# Substitutions in a minibinder against a bacterial monooxygenase

The target is a bacterial monooxygenase, or possibly one domain of it: MTRRVRVLVWHADLGAPEELLETYHQVSRKMAGTAGLLGNELLRSTTEPGTYVLISEWESLAAFRAWDVSDGHLVTVPLRRFRDPRRPGRPFDICEVDAAY

The starting minibinder is: SAEERIMAAVAARYEAEKGKRPEDEEARKQFLHDLEHELEYIFWTQLYAAIKELGLSGKEVRDIAASFETFILDMYEELR

Here is the predicted structure of the unmutated complex.
């Protein structure tokens, strides 16, 4: 059974919200057409000012993993300066869609 | 500086591990992926500690992370 995957990555604008948004657009345009990528969204937290979640959706875990080990994943490097520094270690989660309505 | 300390720790781990690069193309992709994640763990852990210790500004954090971005791109250019 192949399940869609949602990858969540926590970000912070670090005092530069317009730069974060511009960088997100530039990266997302380069990501267009990536095999297995269904789309992505940048979510701004309404309860924790300055905090954002970038959510991407993939056809399968295998599709995400193939991209993640490919050179193509490097197009996302400019967003790393906006990774949330309050979450050391791994500020992301890789989730299968276990149920949906 | 905090940047110099952090990037020295990243570079030390990189130098210690880069010689383990396998010749096989698929094994090499996995090796680079794993090394990148190990370096990220070191970087973000040390940056978090520096923020707590020194009270770095958002701009200082972004500038240090940009140095790490350059390091990662250079690593791929050298080893892939």
């Amino acid at each position: 059974m192949t399940r869609r995957v949602r990858v969540l990555v926590w970000h912070a604008d670090l005092g530069a919200p317009e730069e974060l948004l511009e960088t997100y657009h530039q990266v997302s345009r380069k990501m267009a057409g990536t095999a297995g990528l269904l789309g992505n969204e940048l979510l701004r937290s309404t309860t924790e000012p300055g905090t954002y979640v970038l959510i991407s959706e993939w056809e399968s875990l295998a599709a995400f993993r193939a991209w993640d080990v490919s050179d193509g994943h490097l197009v996302t490097v400019p967003l790393r300066r906006f990774r949330d520094p309050r979450r050391p270690g791994r500020p992301f989660d890789i989730c299968e869609v276990d149920a949906a309505y | 500086s905090a940047e110099e300390r952090i990037m020295a720790a990243v570079a030390a781990r990189y130098e210690a591990e880069k010689g383990k690069r396998p010749e096989d193309e698929e094994a090499r992709k996995q090796f680079l992926h794993d090394l990148e994640h190990e370096l990220e763990y070191i970087f973000w852990t040390q940056l978090y500690a520096a923020i707590k210790e020194l009270g770095l500004s958002g701009k200082e954090v972004r500038d240090i992370a940009a140095s790490f971005e350059t390091f990662i791109l250079d690593m791929y250019e050298e080893l892939r």

Every structure and binding effect here is predicted by computer, not measured.

## 1. Glu69Arg

The binder's Glu69, on helix 3, rests against the target's Val77, Pro78 and Arg81, forming a salt bridge with Arg81 and a hydrogen bond to its backbone. If Glu69Arg is tested, it should come out far behind the baseline, the best design so far. No reliable complex emerges, plausibly because a positive charge now faces Arg81. The starting design stays as the baseline.

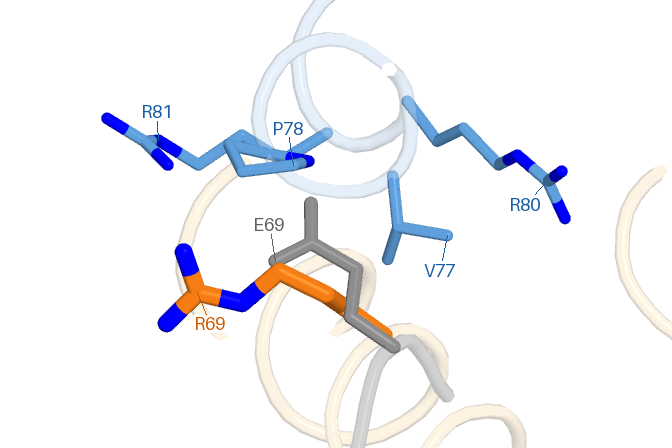
Glu69Arg beside the target's Val77, Pro78, Arg80 and Arg81, with the old side chain gray, the new one orange and target residues blue. These views use one predicted model apiece and draw its polar contacts as dashes; only those that persist from model to model count as bonds in the text.

## 2. Tyr48Trp + Ile51Trp + Gly58Trp

On helix 2, Tyr48 contacts the target's Arg86 and Pro88, and Ile51 its Pro85; on helix 3, Gly58 grazes its Leu14. In silico, this mutant's affinity declines relative to the baseline. Trp48 adds Pro85, Trp51 shifts to Arg86, and Trp58 covers Leu14 and Pro85, while the binder's Val61 loses Leu14. The large rings may crowd these target loops.

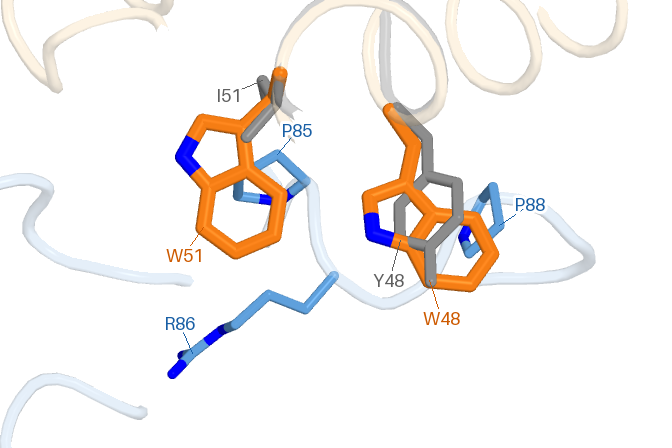
Tyr48Trp and Ile51Trp with the target's Pro85, Arg86 and Pro88.

## 3. Tyr48Phe + Leu73Glu + Tyr76Gln

Besides Tyr48, this mutant changes helix 3's Leu73, which meets the target's Leu74 and Val77, and Tyr76, which meets its His73 and Leu74. The thing to know about this combination is that it greatly weakens the predicted interaction. The binder cannot be placed with confidence. Polar groups facing a greasy patch are a likely cause, though no substitution is isolated.

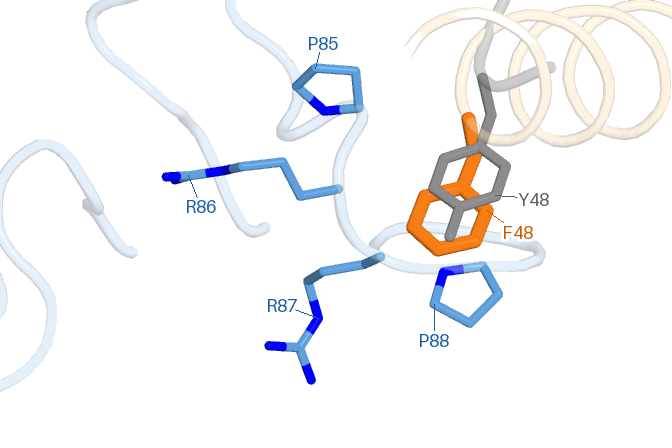
Tyr48Phe with the target's Pro85, Arg86, Arg87 and Pro88.

## 4. Ile51Glu + Lys59Phe + Glu69Met

The binder's Ile51 sits on the target's Pro85, Lys59 brushes its Leu14, and Glu69 pairs with its Arg81. Per the model, binding moves downward from the baseline. Glu51 makes no lasting contact, and Phe59 stays marginal. Met69 leans on the target's Val77 and Arg80 but gives up the bonds to Arg81, which may explain part of the decline.

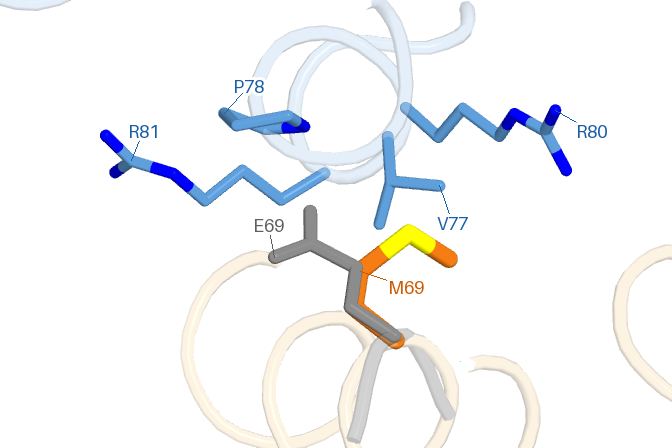
Glu69Met with the target's Val77, Pro78, Arg80 and Arg81.

## 5. Glu69Asp + Tyr76Leu

Here the binder's Glu69, partner of the target's Arg81, is shortened, and Tyr76 loses the ring that lies against the target's His73 and Leu74. The mutant is classed as strongly affinity-reducing in the prediction, with no dependable binding arrangement. Aspartate keeps the charge but may lack the reach, and the lost ring could also matter.

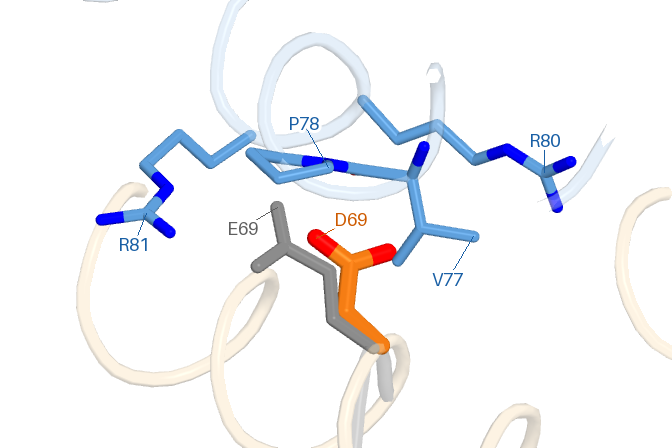
Glu69Asp, laid onto the earlier design's pose, with the target's Val77, Pro78, Arg80 and Arg81.

## 6. Tyr48Gly

This substitution removes the side chain that lies along the target's Arg86 and Pro88. With Tyr48Gly in place, the binder is predicted to roughly match the baseline, which is retained. Gly48 only skims the target's Pro85, so the tyrosine's contacts apparently contribute little overall.

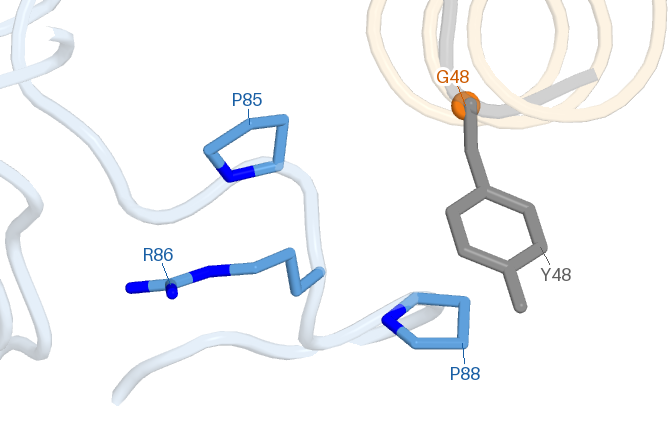
Tyr48Gly with the target's Pro85, Arg86 and Pro88.

## 7. Glu38Ala + Tyr48His

Glu38, on helix 2, has no regular contact with the target, while Tyr48 meets its Arg86 and Pro88. If this pair is tested, it should come out ahead of the baseline. His48 keeps those contacts and Ala38 gains none. The smaller polar ring may suit the loop, or helix-friendly alanine may steady the binder. Both substitutions enter the baseline.

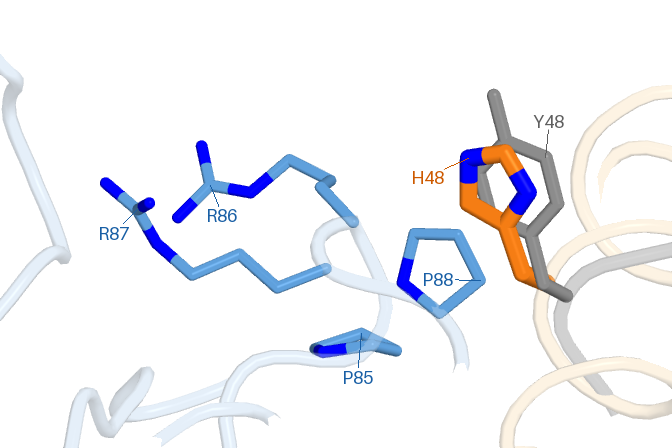
Tyr48His with the target's Pro85, Arg86, Arg87 and Pro88.

## 8. Arg5Ser + His37Gln + Thr70Asn

Arg5 on helix 1 and Thr70 on helix 3 do not consistently touch the target, and His37 on helix 2 just reaches its Asp68. In silico, this mutant's affinity improves over the baseline. Gln37 is as peripheral as the histidine, and the others remain out of contact, so the contacts do not explain the gain. All three are carried forward.

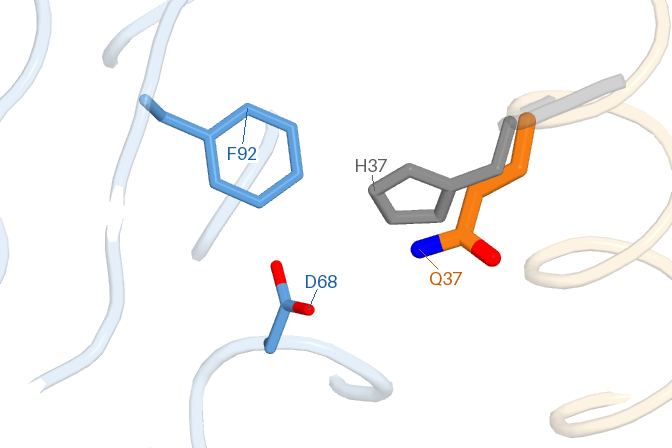
His37Gln with the target's Asp68 and Phe92.

## 9. Gln30Lys + Ile72Ala

The binder's Gln30 grazes the target's Val69, and Ile72, on helix 3, lightly meets its Leu74 and Arg80. The thing to know about this pair is that it sharply weakens predicted binding. Lys30 drops out of contact, and Ala72 only skims the target's Arg80. The binder's Glu69 also loses a contact it had picked up with that arginine. Ile72 may support the nearby packing, though Lys30 could share responsibility.

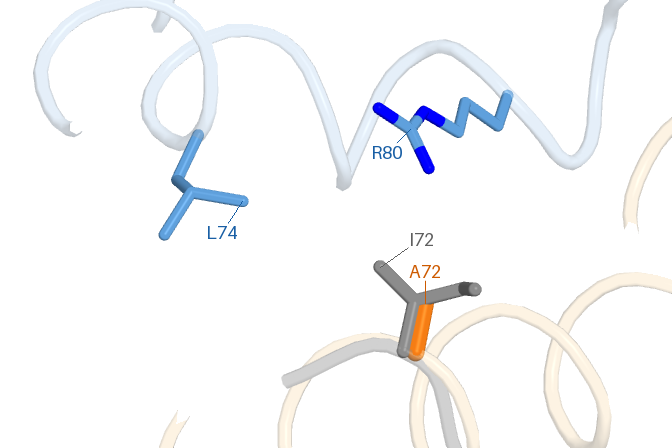
Ile72Ala with the target's Leu74 and Arg80.

## 10. Lys59Met + Tyr76Phe + Arg80Pro

Lys59 brushes the target's Leu14, Tyr76 lies against its His73 and Leu74, and the binder's terminal Arg80 forms a salt bridge with its Asp71. Per the model, binding moves steeply downward from the baseline. Met59 and Phe76 keep their predecessors' contacts, but Pro80 lets go, and the binder's Glu69 loses the target's Arg80. Proline may disturb the end of helix 3, or the tyrosine hydroxyl may be missed.

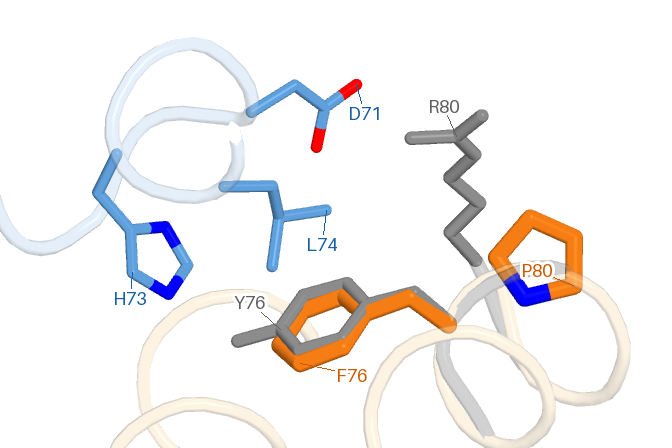
Tyr76Phe and Arg80Pro with the target's Asp71, His73 and Leu74.

## 11. Glu40Lys + Glu69Ile + Ile72Met

Glu40, on helix 2, forms salt bridges with the target's Arg80 and Arg83. Glu69 pairs with its Arg81, and Ile72 grazes its Leu74 and Arg80. The prediction classes this mutant as severely affinity-reducing and yields no trustworthy complex. Reversing one negative charge and removing another probably leaves the arginine cluster poorly matched.

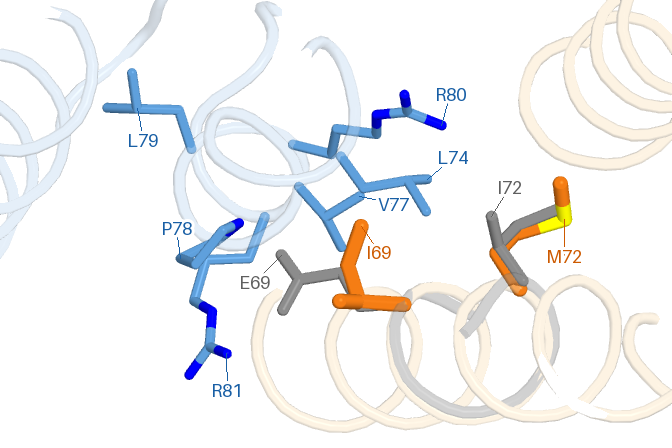
Glu69Ile and Ile72Met, laid onto the earlier design's pose, with the target's Leu74 and Val77 through Arg81.

## 12. Ala66Val

Ala66, on helix 3, makes only glancing contact with the target's Arg81. With Ala66Val in place, the binder is predicted to outperform the baseline. Val66 now sits firmly against Arg81. Arginine has a nonpolar stem beneath its charged tip, and valine's extra methyl groups probably cover more of it. This mutant becomes the baseline.

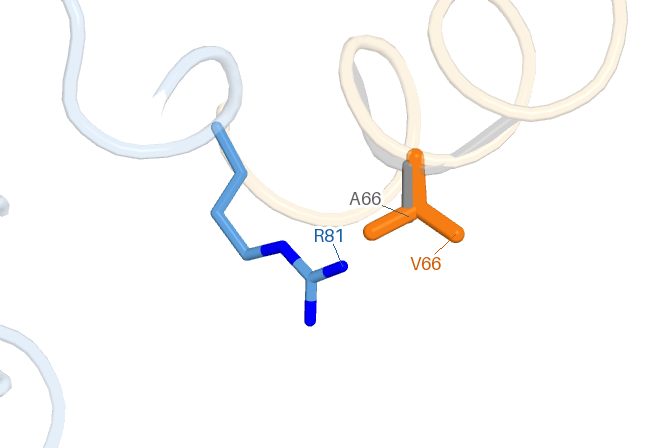
Ala66Val with the target's Arg81.

## 13. Glu69Thr

The binder's Glu69 now contacts the target's Val77, Pro78, Arg80 and Arg81, with its salt bridge and hydrogen bond intact. If Glu69Thr is tested, it should come out behind the baseline. Thr69 retains only Val77 and Arg80, although the binder's Trp44 gains contact with the target's Pro85. Threonine is uncharged and seems too short to engage Arg81.

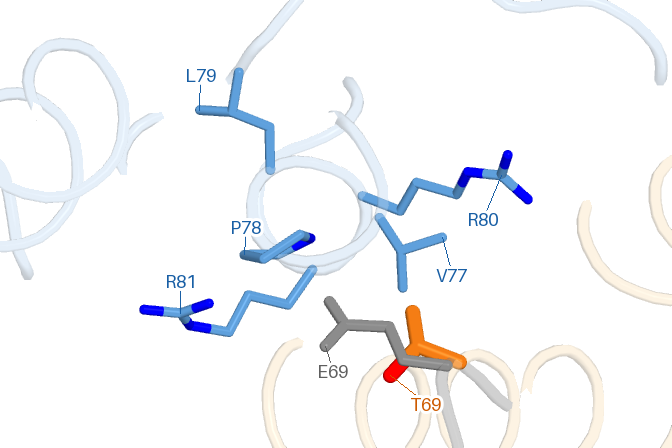
Glu69Thr with the target's Val77 through Arg81.

## 14. Ala65Glu

Ala65, on helix 3, nestles against the target's Arg81. In silico, the Ala65Glu mutant's affinity falls far below the baseline, and its placement is uncertain. An acid near arginine sounds attractive, but this spot may have no room for one, and it could repel the binder's nearby Glu69.

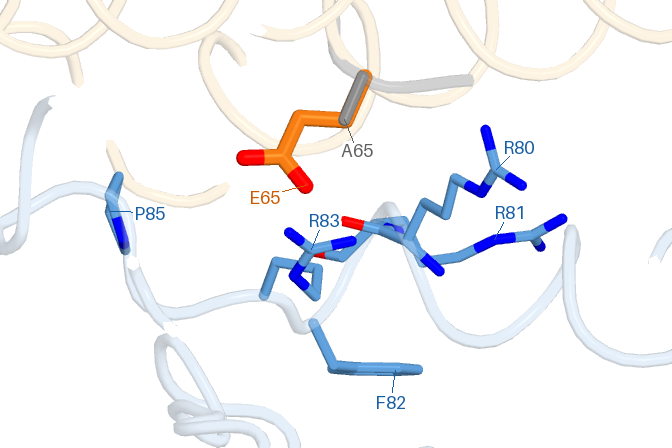
Ala65Glu, laid onto the earlier design's pose, with the target's Arg80 through Arg83 and Pro85.

## 15. Tyr41His + Arg62Asp

Tyr41, on helix 2, now only skims the target's Gly89. Arg62, on helix 3, lies against its Leu14, Ala16 and Phe82 and hydrogen-bonds to the Leu14 backbone. The thing to know about this pair is that it drastically weakens the modelled interaction. No convincing complex forms. Asp62 is the likelier cause, having neither arginine's length nor its hydrogen-bond donors.

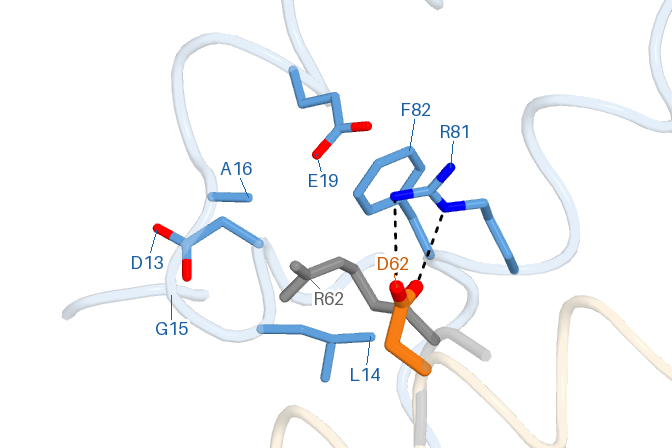
Arg62Asp with the target's Asp13 through Ala16, Glu19, Arg81 and Phe82.

## 16. Tyr41His + Val61Ile + Arg80Leu

Tyr41 grazes the target's Gly89, Val61 on helix 3 meets its Leu14 and Pro85, and the binder's Arg80 pairs with its Asp71. Per the model, binding moves neither up nor down appreciably, so the baseline stays. His41 loses contact, Ile61 keeps valine's partners, Leu80 just reaches Asp71, and the binder's Trp44 picks up Pro85. The terminal salt bridge looks dispensable, unless other changes offset its loss. Tolerance of His41 here also points toward Asp62 in the previous mutant.

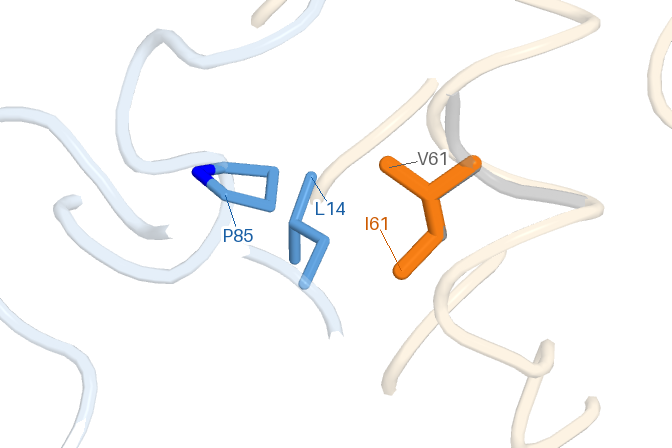
Val61Ile with the target's Leu14 and Pro85.

## 17. His33Glu + Glu40Trp + Gly58Phe

His33, on helix 2, hydrogen-bonds to the target's Asp68 and touches its Val69. Glu40 pairs with the target's Arg80 and Arg83, and Gly58 brushes its Leu14. This mutant's predicted class is strongly affinity-reducing, with no credible docked arrangement. Repulsion between Glu33 and Asp68, lost salt bridges and added bulk could each contribute.

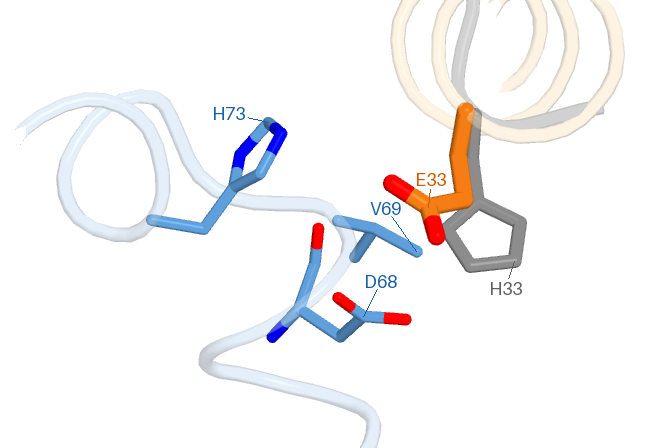
His33Glu with the target's Asp68, Val69 and His73.

## 18. Arg62Leu

The binder's Arg62 spans the target's Leu14, Ala16 and Phe82 while hydrogen-bonding to the Leu14 backbone. With Arg62Leu in place, the binder is predicted to underperform the baseline by a wide margin. Leu62 touches Leu14, Arg81 and Phe82 but loses Ala16 and the hydrogen bond. The binder's Trp44 gains the target's Pro85, while Glu69 loses the target's Arg80. Nonpolar contact alone apparently cannot replace arginine's reach and polar tip.

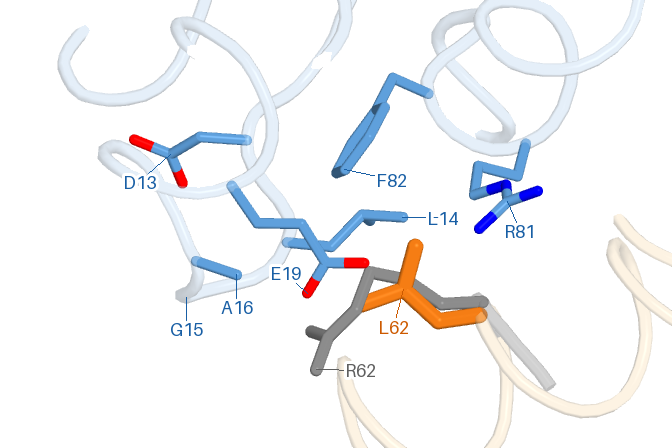
Arg62Leu with the target's Asp13 through Ala16, Glu19, Arg81 and Phe82.

## 19. Trp44Glu + Glu69Asp

Trp44, on helix 2, lies against the target's Arg80 and Arg83, and Glu69 bonds to its Arg81. If this pair is tested, it should come out far behind the baseline. Glu44 touches the target's Pro91 instead, Asp69 keeps only Val77, and the binder's Glu40 loses its hold on the target's Arg80. Negative charge alone seems unable to replace a broad ring and a well-placed acid.

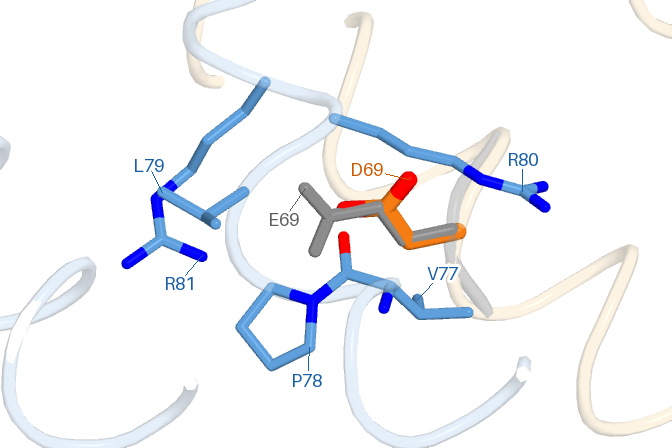
Glu69Asp with the target's Val77 through Arg81.

## What this target wants

The best design is mutant 12, carrying Arg5Ser + His37Gln + Glu38Ala + Tyr48His + Ala66Val + Thr70Asn. Its interface is confidently modelled, and it is predicted to bind far better than the start.

Its sequence is: SAEESIMAAVAARYEAEKGKRPEDEEARKQFLHDLEQALEYIFWTQLHAAIKELGLSGKEVRDIAVSFENFILDMYEELR

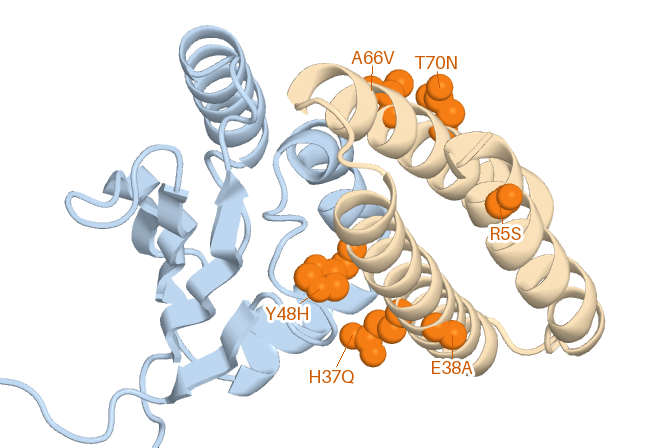
The final complex, with the target pale blue, the binder pale orange and side chains that differ from the start as orange spheres.

The predictions favor a binder that meets the target's Arg80, Arg81 and Arg83 with well-placed acids and close packing. Glu69 has the strongest support, since every mutant replacing it falls behind. Beside Arg81, a small Ala65 and a nonpolar Val66 are preferred. Glu36, Glu40 and Trp44 engage the neighboring arginines, though none is tested alone.

Around this center, the model favors Arg62 for the target's Leu14 backbone, and the best design keeps His33 for Asp68. Nonpolar Ile51 and Val61 cover the target's Pro85, while Leu73 meets its Val77 and Tyr76 its His73 and Leu74. Position 48 is more forgiving, although histidine there hydrogen-bonds to the Pro85 backbone in the final model.

The predictions argue against positive charge facing the arginines, an acid at position 65, and shorter side chains at 62 or 69. Combined substitutions also suggest, less certainly, avoiding several bulky rings near the target's loops, polar residues against its Leu74 and Val77, trimming the binder's Ile72, and proline at the binder's end.